Scientist: The binder covers a mostly helical surface of a hemerythrin-like domain-containing protein from leotiomyceta, along with the loop that ends the target chain.

The target sequence is MVDGTEERLQAATYHNHFRHSWGQLYAACSNNKRPAGLSIRRFIMMGLDFCSQLGKHHSIEEQYLFPYLAQKMPQFHDEVELLQQHDNIHAGMSRLEDYLKECLSGTTELRLPEMKRIMDGFGEVLWTHLDDEERTLGADSMRKYWTLEEMDNLPF

The starting minibinder, of 75 residues, is MSESTRREIERVIRINDRMLAHFLKQQRKKLRKIIERGGENAKEEVIKFLKQTRKLFDDFIDFFFFILFQIIENE

Predicted complex (target, then binder):
């Protein structure tokens, strides 16, 4: 039987993979050095995969998870900070994605300091958002709005 | 493969199974309501709903495999 506490940590599980992926990209940019053995093309694809998958994760949250939670939790209505953070992150991700696509096509040369500058434009909001969402979906917060039976029927 | 990697893979599979099961249950309920409501636009509503559901299902699957591959590659 799955521990209910472990199920409530679903957001942290997926978020830690985004933290890890961000960390790999950001370390390369901060060191101005691609990881050893990784071609320019593969590194660019790592960045594009990060943008694509974070976008898909947010799409699932915005179109499915948050509307479901909004039935009882005002934190998931349109004006709450979590959704504003998504908008800010999406703006920064669009800039990063556009830059990396230009690098992949050969239109511009990959410059890790420039990539770092773009990532710095939204990194703080991203990391704050991951923490805020995990807190909002934590057991203490959830039990204010959902009964034990309802929590057993939550998707996470 | 390490114990921590195996445990992480099992956790991701379990979480994804719960999310997907819940998603399909909710989409079935929504589809049933569209069909029961009927009306002149029922066919168009069903088609639109199925397209939206398919896109979101594809996003679930892509994200699931992305996470699994990332766990394995970071072993």
């Amino acid at each position: 039987m799955v521990d209910g506490t472990e199920e409530r940590l679903q957001a942290a599980t997926y978020h830690n993979h985004f933290r890890h992926s961000w960390g790999q990209l950001y370390a390369a940019c901060s060191n101005n050095k691609r990881p050893a053995g990784l071609s320019i093309r593969r590194f660019i694809m790592m960045g594009l995969d990060f943008c694509s998958q974070l976008g898909k994760h947010h799409s699932i949250e915005e179109q499915y998870l948050f509307p479901y939670l909004a039935q009882k939790m005002p934190q998931f209505h349109d004006e709450v900070e979590l959704l504003q953070q998504h908008d800010n992150i999406h703006a920064g991700m669009s800039r990063l994605e556009d830059y990396l696509k230009e690098c992949l096509s050969g239109t511009t040369e990959l410059r890790l300091p420039e990539m770092k500058r773009i990532m710095d434009g939204f990194g703080e909001v991203l990391w704050t958002h991951l923490d805020d969402e995990e807190r909002t979906l934590g057991a203490d917060s959830m039990r204010k709005y959902w009964t034990l039976e309802e929590m057993d029927n939550l998707p996470f | 493969m390490s114990e921590s990697t195996r445990r992480e893979i099992e956790r991701v599979i379990r979480i994804n199974d719960r999310m997907l099961a819940h998603f399909l249950k909710q989409q079935r309920k929504k589809l049933r309501k569209i069909i029961e409501r009927g009306g002149e636009n029922a066919k168009e509503e069903v088609i639109k709903f199925l397209k939206q559901t398919r896109k979101l299902f594809d996003d679930f699957i892509d994200f699931f495999f992305f996470i699994l591959f990332q766990i394995i590659e970071n072993e």

What is the evidence for each substitution's effect?

Colleague: All structures here are computed, and the outcomes come from assessing their interfaces, with nothing measured. Each mutant carries substitutions in the binder and is compared with the incumbent, the best design so far.

Scientist: What do T5A, R11K and I67V do?

Colleague: On binder helix 1, T5 has no lasting contact and R11 rests on target T13. On helix 2, I67 meets target Y14 and H17. Predicted binding is essentially unchanged, so the starting design stays. K11 and V67 keep the same partners, probably because both substitutions preserve the chemistry.

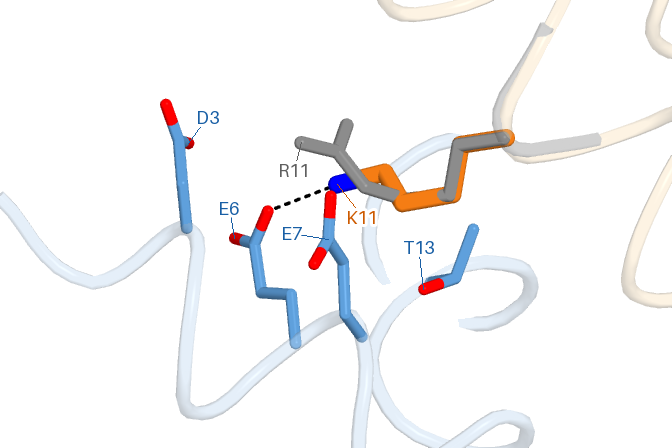
R11K is shown near target E7 and T13, with the old side chain gray, the new one orange and target residues blue. Only one of the repeated predictions is pictured each time, with dashes for its possible hydrogen bonds; the description keeps to bonds found in a majority of the models.

Scientist: And F63Y, where the helix 2 phenylalanine sits against target Y14, F18 and H57?

Colleague: It is predicted to impair binding. Tyrosine keeps those partners, reaches target I60 and hydrogen-bonds to H57, but binder R11 and I15 leave target T13. The hydroxyl may fit this largely nonpolar patch poorly and shift the binder.

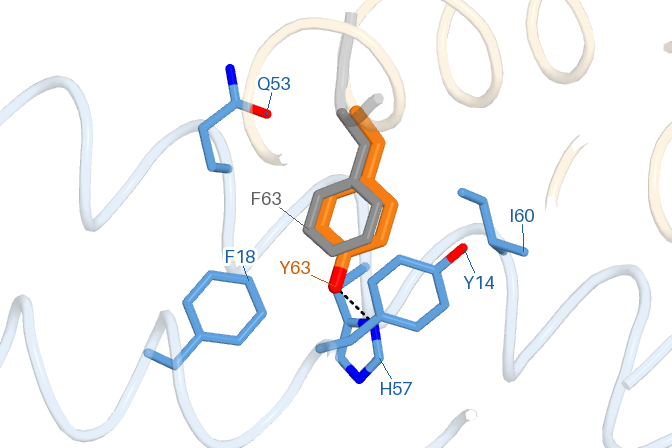
F63Y is shown among target Y14, F18, H57 and I60.

Scientist: What about L56W, D59Y, F60V and I71T?

Colleague: Binder L56, D59 and F60 gather around target I60, with D59 also touching target K56 and F60 target Y64. Binder I71 meets target H17. The predicted loss is large, and no reliable bound arrangement emerges. Adding bulky rings while shrinking other side chains might spoil the fit of helix 2.

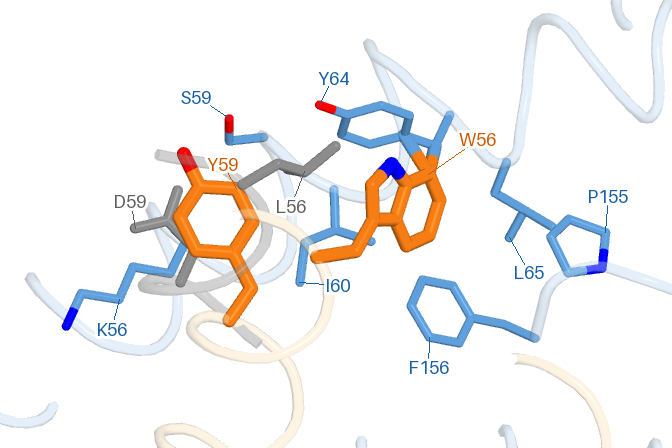
D59Y and L56W are shown near target K56, I60 and Y64.

Scientist: How does F66W fare, given that F66 on helix 2 touches target Q53?

Colleague: It brings a large predicted gain and becomes the incumbent. Tryptophan retains target Q53 and extends to F18 and S21, so its broader ring probably fills space that phenylalanine leaves open. Elsewhere, binder N16 and N74 gain hydrogen bonds to target Y14 and Q24, respectively.

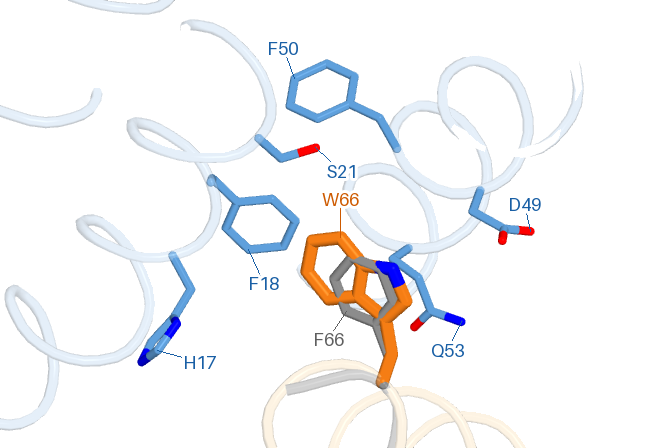
F66W is shown beside target F18, S21 and Q53.

Scientist: Binder Q26, on helix 1, lies against target Y64 and Y68. What does Q26H do?

Colleague: It performs about equally in silico and is not kept. Histidine touches the same tyrosines, suggesting that either side chain serves here.

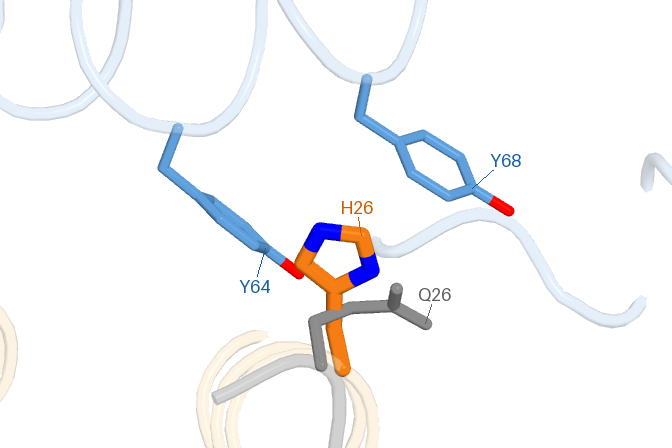
Q26H is shown with target Y64 and Y68.

Scientist: What happens with I15L, D58S and D59E?

Colleague: Binder I15, on helix 1, contacts target Q10, T13 and Y14. On helix 2, D58 has no regular partner and D59 meets target K56 and I60. This mutant is expected to enhance affinity and takes over as incumbent. L15 trades target Q10 for F156 in the terminal loop, while the longer E59 adds a hydrogen bond to target S59. Either could help, but their effects cannot be separated.

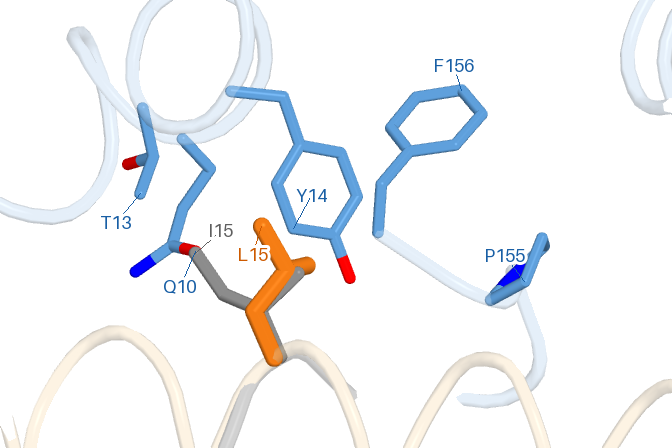
I15L is shown among target Q10, T13, Y14 and F156.

Scientist: And L15K, N16D, R18A and E59M?

Colleague: Besides the L15 and E59 contacts just described, binder N16 hydrogen-bonds to target Y14, and R18 to the backbone of target D152 and L154. The mutant underperforms badly in silico. K15 touches only target Q10, D16 disengages and A18 merely grazes the loop. Since M59 keeps its neighbours, the damage probably lies in helix 1.

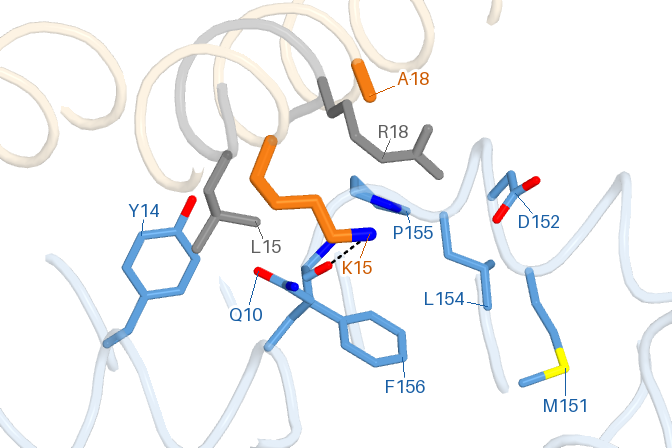
L15K and R18A are shown near target Q10, Y14, D152 and L154.

Scientist: What do K55E, L56H and F63H do to helix 2?

Colleague: Binder K55 skims target S59 and Q63, L56 rests on target Q63, and F63 occupies the target's Y14, F18 and H57 patch. A large loss is predicted. H56 hydrogen-bonds to target Y64, and H63 to target Q53 and H57, while E55 has no stable partner. The new bonds may not repay the cost of taking polar groups out of water.

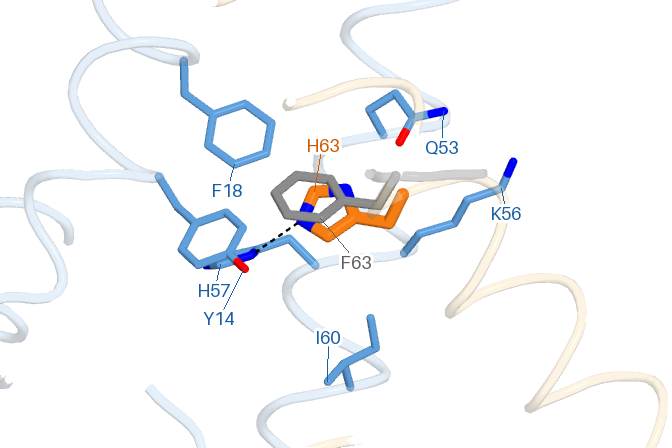
F63H is shown among target Y14, F18, Q53 and H57.

Scientist: On helix 1, F23 leans on target Y64 and shares a backbone hydrogen bond with it. What about F23I?

Colleague: It is expected to reduce affinity. Isoleucine preserves both interactions, but binder F60 loses target Y64 and binder M19 loses target Y14. The phenyl ring may support the surrounding packing.

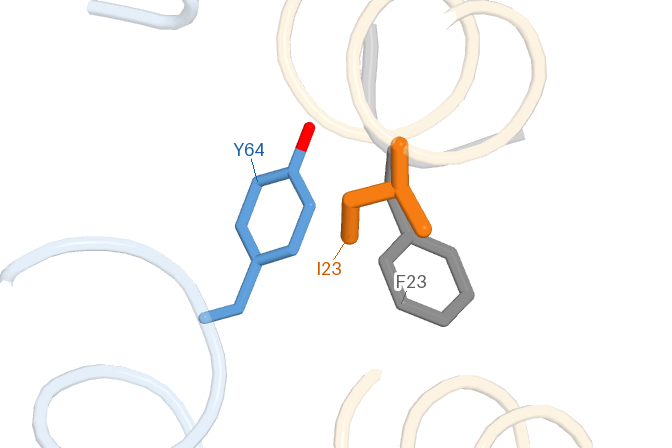
F23I is shown beside target Y64.

Scientist: How do R11K, F23H and D62S fare together?

Colleague: Binder R11 meets target T13, F23 meets target Y64, and D62 on helix 2 forms a salt bridge with target K56. The combination is predicted to impair binding severely. K11 loses contact, H23 only brushes target P155, and S62 hydrogen-bonds to target Q53 and K56. Giving up both aromatic packing and a charge pair is a plausible cause.

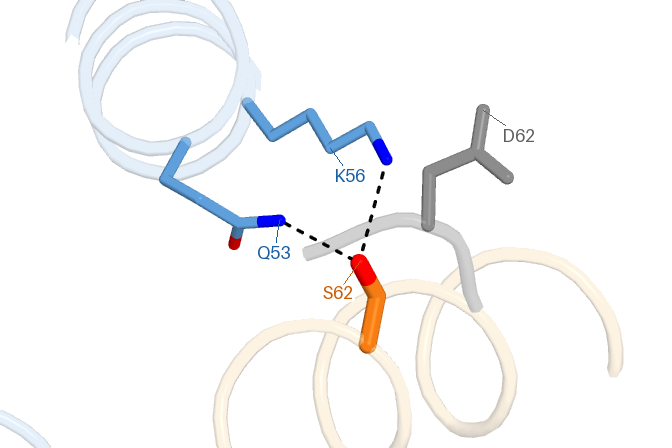
D62S is shown with target Q53 and K56.

Scientist: What about N16L, R18W and W66R?

Colleague: Binder N16 bonds to target Y14, R18 holds the target loop's backbone, and W66 covers target F18, S21 and Q53. The result is a large predicted loss, with no dependable placement of the binder. Leucine cannot make asparagine's side-chain hydrogen bond, and exchanging arginine and tryptophan probably mismatches both sites.

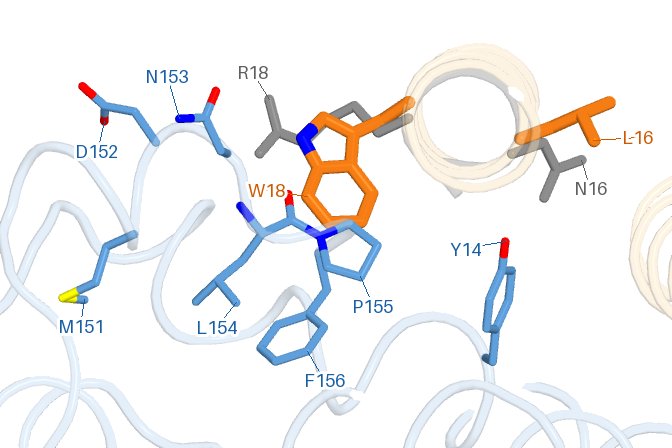
R18W and N16L are laid onto the earlier design's pose, near target Y14, D152 and L154.

Scientist: And E59R, F60K, F63R and N74T?

Colleague: Binder E59 and F60 flank target I60, F63 sits in the aromatic patch, and N74 hydrogen-bonds to target H20 and Q24. This mutant is expected to reduce affinity sharply, and its position on the target is uncertain. Likely problems include burying positive charges and placing them near target K56.

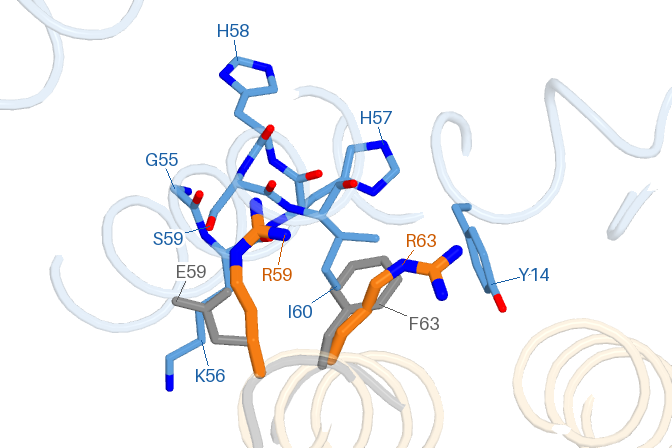
F63R and E59R are laid onto the earlier design's pose, near target Y14, K56, H57 and I60.

Scientist: What comes of L15I, H22Q and F63Y?

Colleague: Binder H22, on helix 1, bonds to target Y64 and rests against it, Y68 and P155. Binder L15 and F63 both adjoin target Y14. In silico, the mutant underperforms by a wide margin. Q22 hardly reaches the tyrosines, I15 trades target T13 for Q10, and Y63 again bonds to target H57. F63Y is unfavourable alone, and losing the histidine's contacts may compound that.

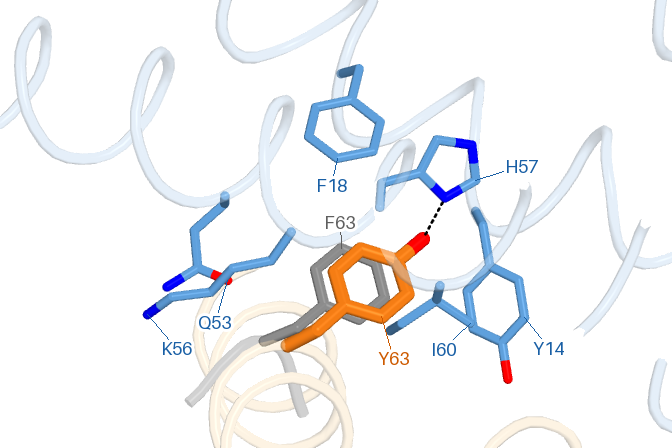
F63Y is shown with target Y14, F18, H57 and I60.

Scientist: How about L15F, D62Y and F63H?

Colleague: Binder L15 touches target T13, Y14 and F156, D62 pairs with target K56, and F63 fills the aromatic patch. The predicted loss is large. F15 swaps target T13 for Q10, Y62 touches target K56 without a salt bridge, and H63 bonds to target Q53 and H57. The missing charge and the polar ring at 63 are both suspects.

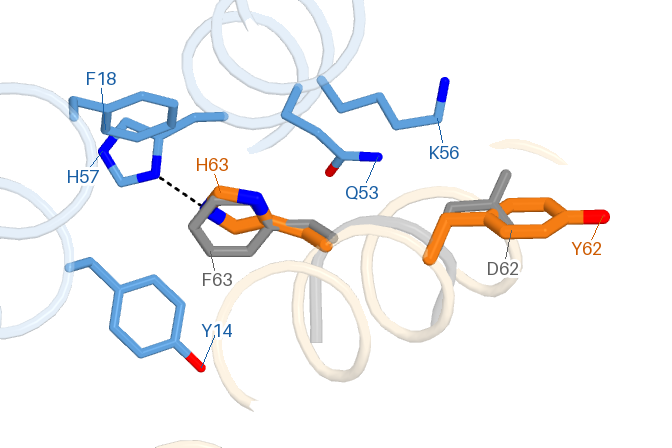
F63H and D62Y are shown near target Y14, Q53, K56 and H57.

Scientist: What do L15K, N16A, K55R and E59S do?

Colleague: Binder L15 and N16 engage target Y14, while K55 skims target S59 and E59 bonds to it. The set is predicted to impair binding greatly. K15 turns to the backbone of target M151, D152 and L154, A16 and R55 lack steady partners, and serine loses glutamate's hydrogen bond. Lysine's new bonds seemingly cannot make up for what is lost.

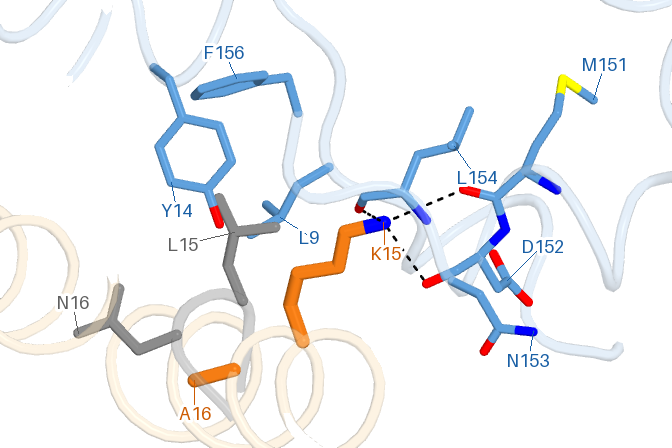
L15K and N16A are shown near target Y14, M151, D152 and L154.

Scientist: And R7K, Q26H, F63I and Q70K?

Colleague: On helix 1, R7 has no lasting contact and Q26 meets target Y64 and Y68. On helix 2, F63 touches target Y14, F18 and H57, and Q70 grazes target S21 and Q24. The mutant outperforms the incumbent in silico and replaces it. I63 contacts target Y14, K56 and H57, with a backbone hydrogen bond to Q53. K70 bonds to target Q24, H26 keeps the tyrosines, and K7 stays free. Position 63 apparently accepts a nonpolar side chain without a ring, though no single substitution can take the credit.

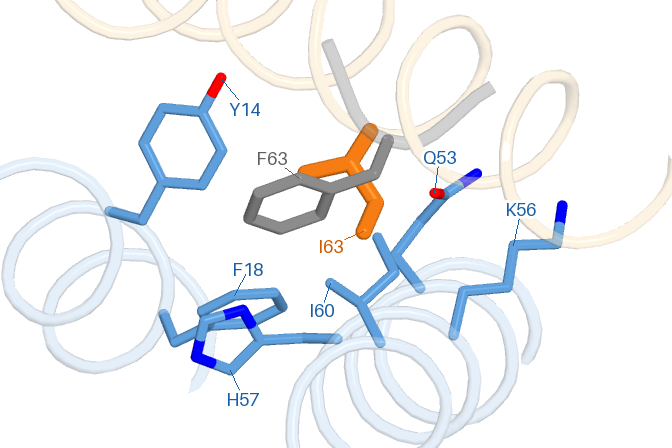
F63I is shown among target Y14, Q53, K56 and H57.

Scientist: What about E8K, F23N, L56A and F64L?

Colleague: Binder E8, on helix 1, bonds to target H17, and F23 rests on target Y64. On helix 2, L56 meets target I60 and Q63, and F64 brushes target Y14. A large predicted loss follows. K8 disengages, N23 moves to target F156, A56 shifts to target Y64, and L64 settles on target Y14. Binder L15 also loses target Y14 and F156, suggesting a broad disturbance of the packing.

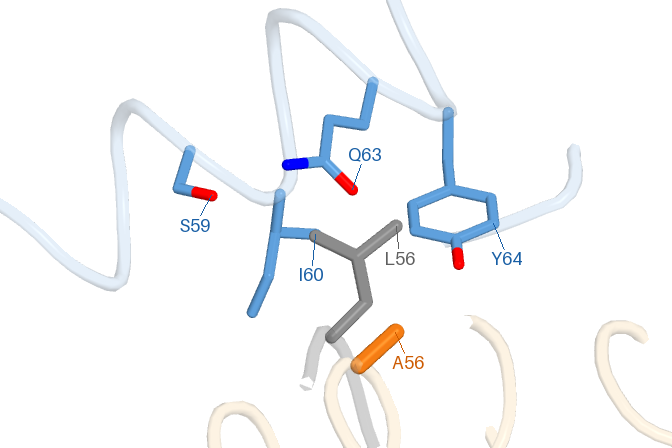
L56A is shown near target I60, Q63 and Y64.

Scientist: Which design is best overall?

Colleague: The one carrying R7K, I15L, Q26H, D58S, D59E, F63I, W at position 66 from F66W, and Q70K. It is predicted to improve binding greatly over the start, and its interface is modelled with confidence.

Its sequence is MSESTRKEIERVIRLNDRMLAHFLKHQRKKLRKIIERGGENAKEEVIKFLKQTRKLFSEFIDIFFWILFKIIENE

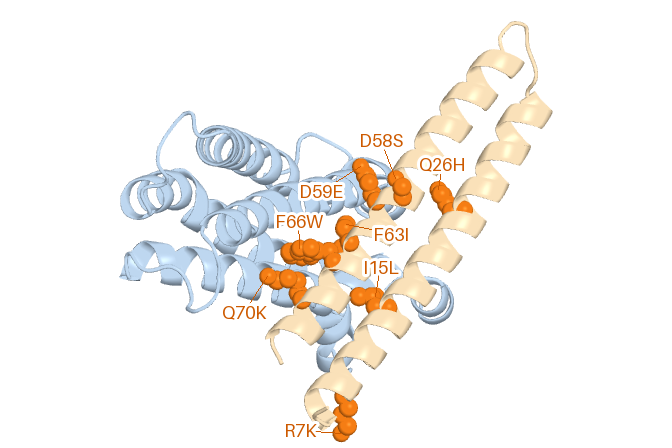
The whole final complex is shown with the target pale blue, the binder pale orange and side chains that differ from the start as orange spheres.

Scientist: So what does this target want from a binder?

Colleague: The predictions favour a nonpolar centre. The clearest case is tryptophan at binder position 66, spanning target F18, S21 and Q53. They also favour isoleucine or phenylalanine at 63, leucine at 15 against target Y14 and F156, and phenylalanine at 23 against target Y64. Binder L56 and F60 cover target I60.

Around that centre, the favoured design pairs binder D62 with target K56, R18 with the target loop's backbone, and H22 with target Y64 and Y68. Binder E8, E59 and K70 hydrogen-bond to target H17, S59 and Q24, respectively. Support for these comes from combined substitutions, so it is less certain.

The predictions argue against polar or charged side chains at binder position 63, lysine at 15, and removing the phenyl ring at 23 or the negative charge at 62. An extra hydrogen bond seems a poor trade when it disturbs nonpolar packing.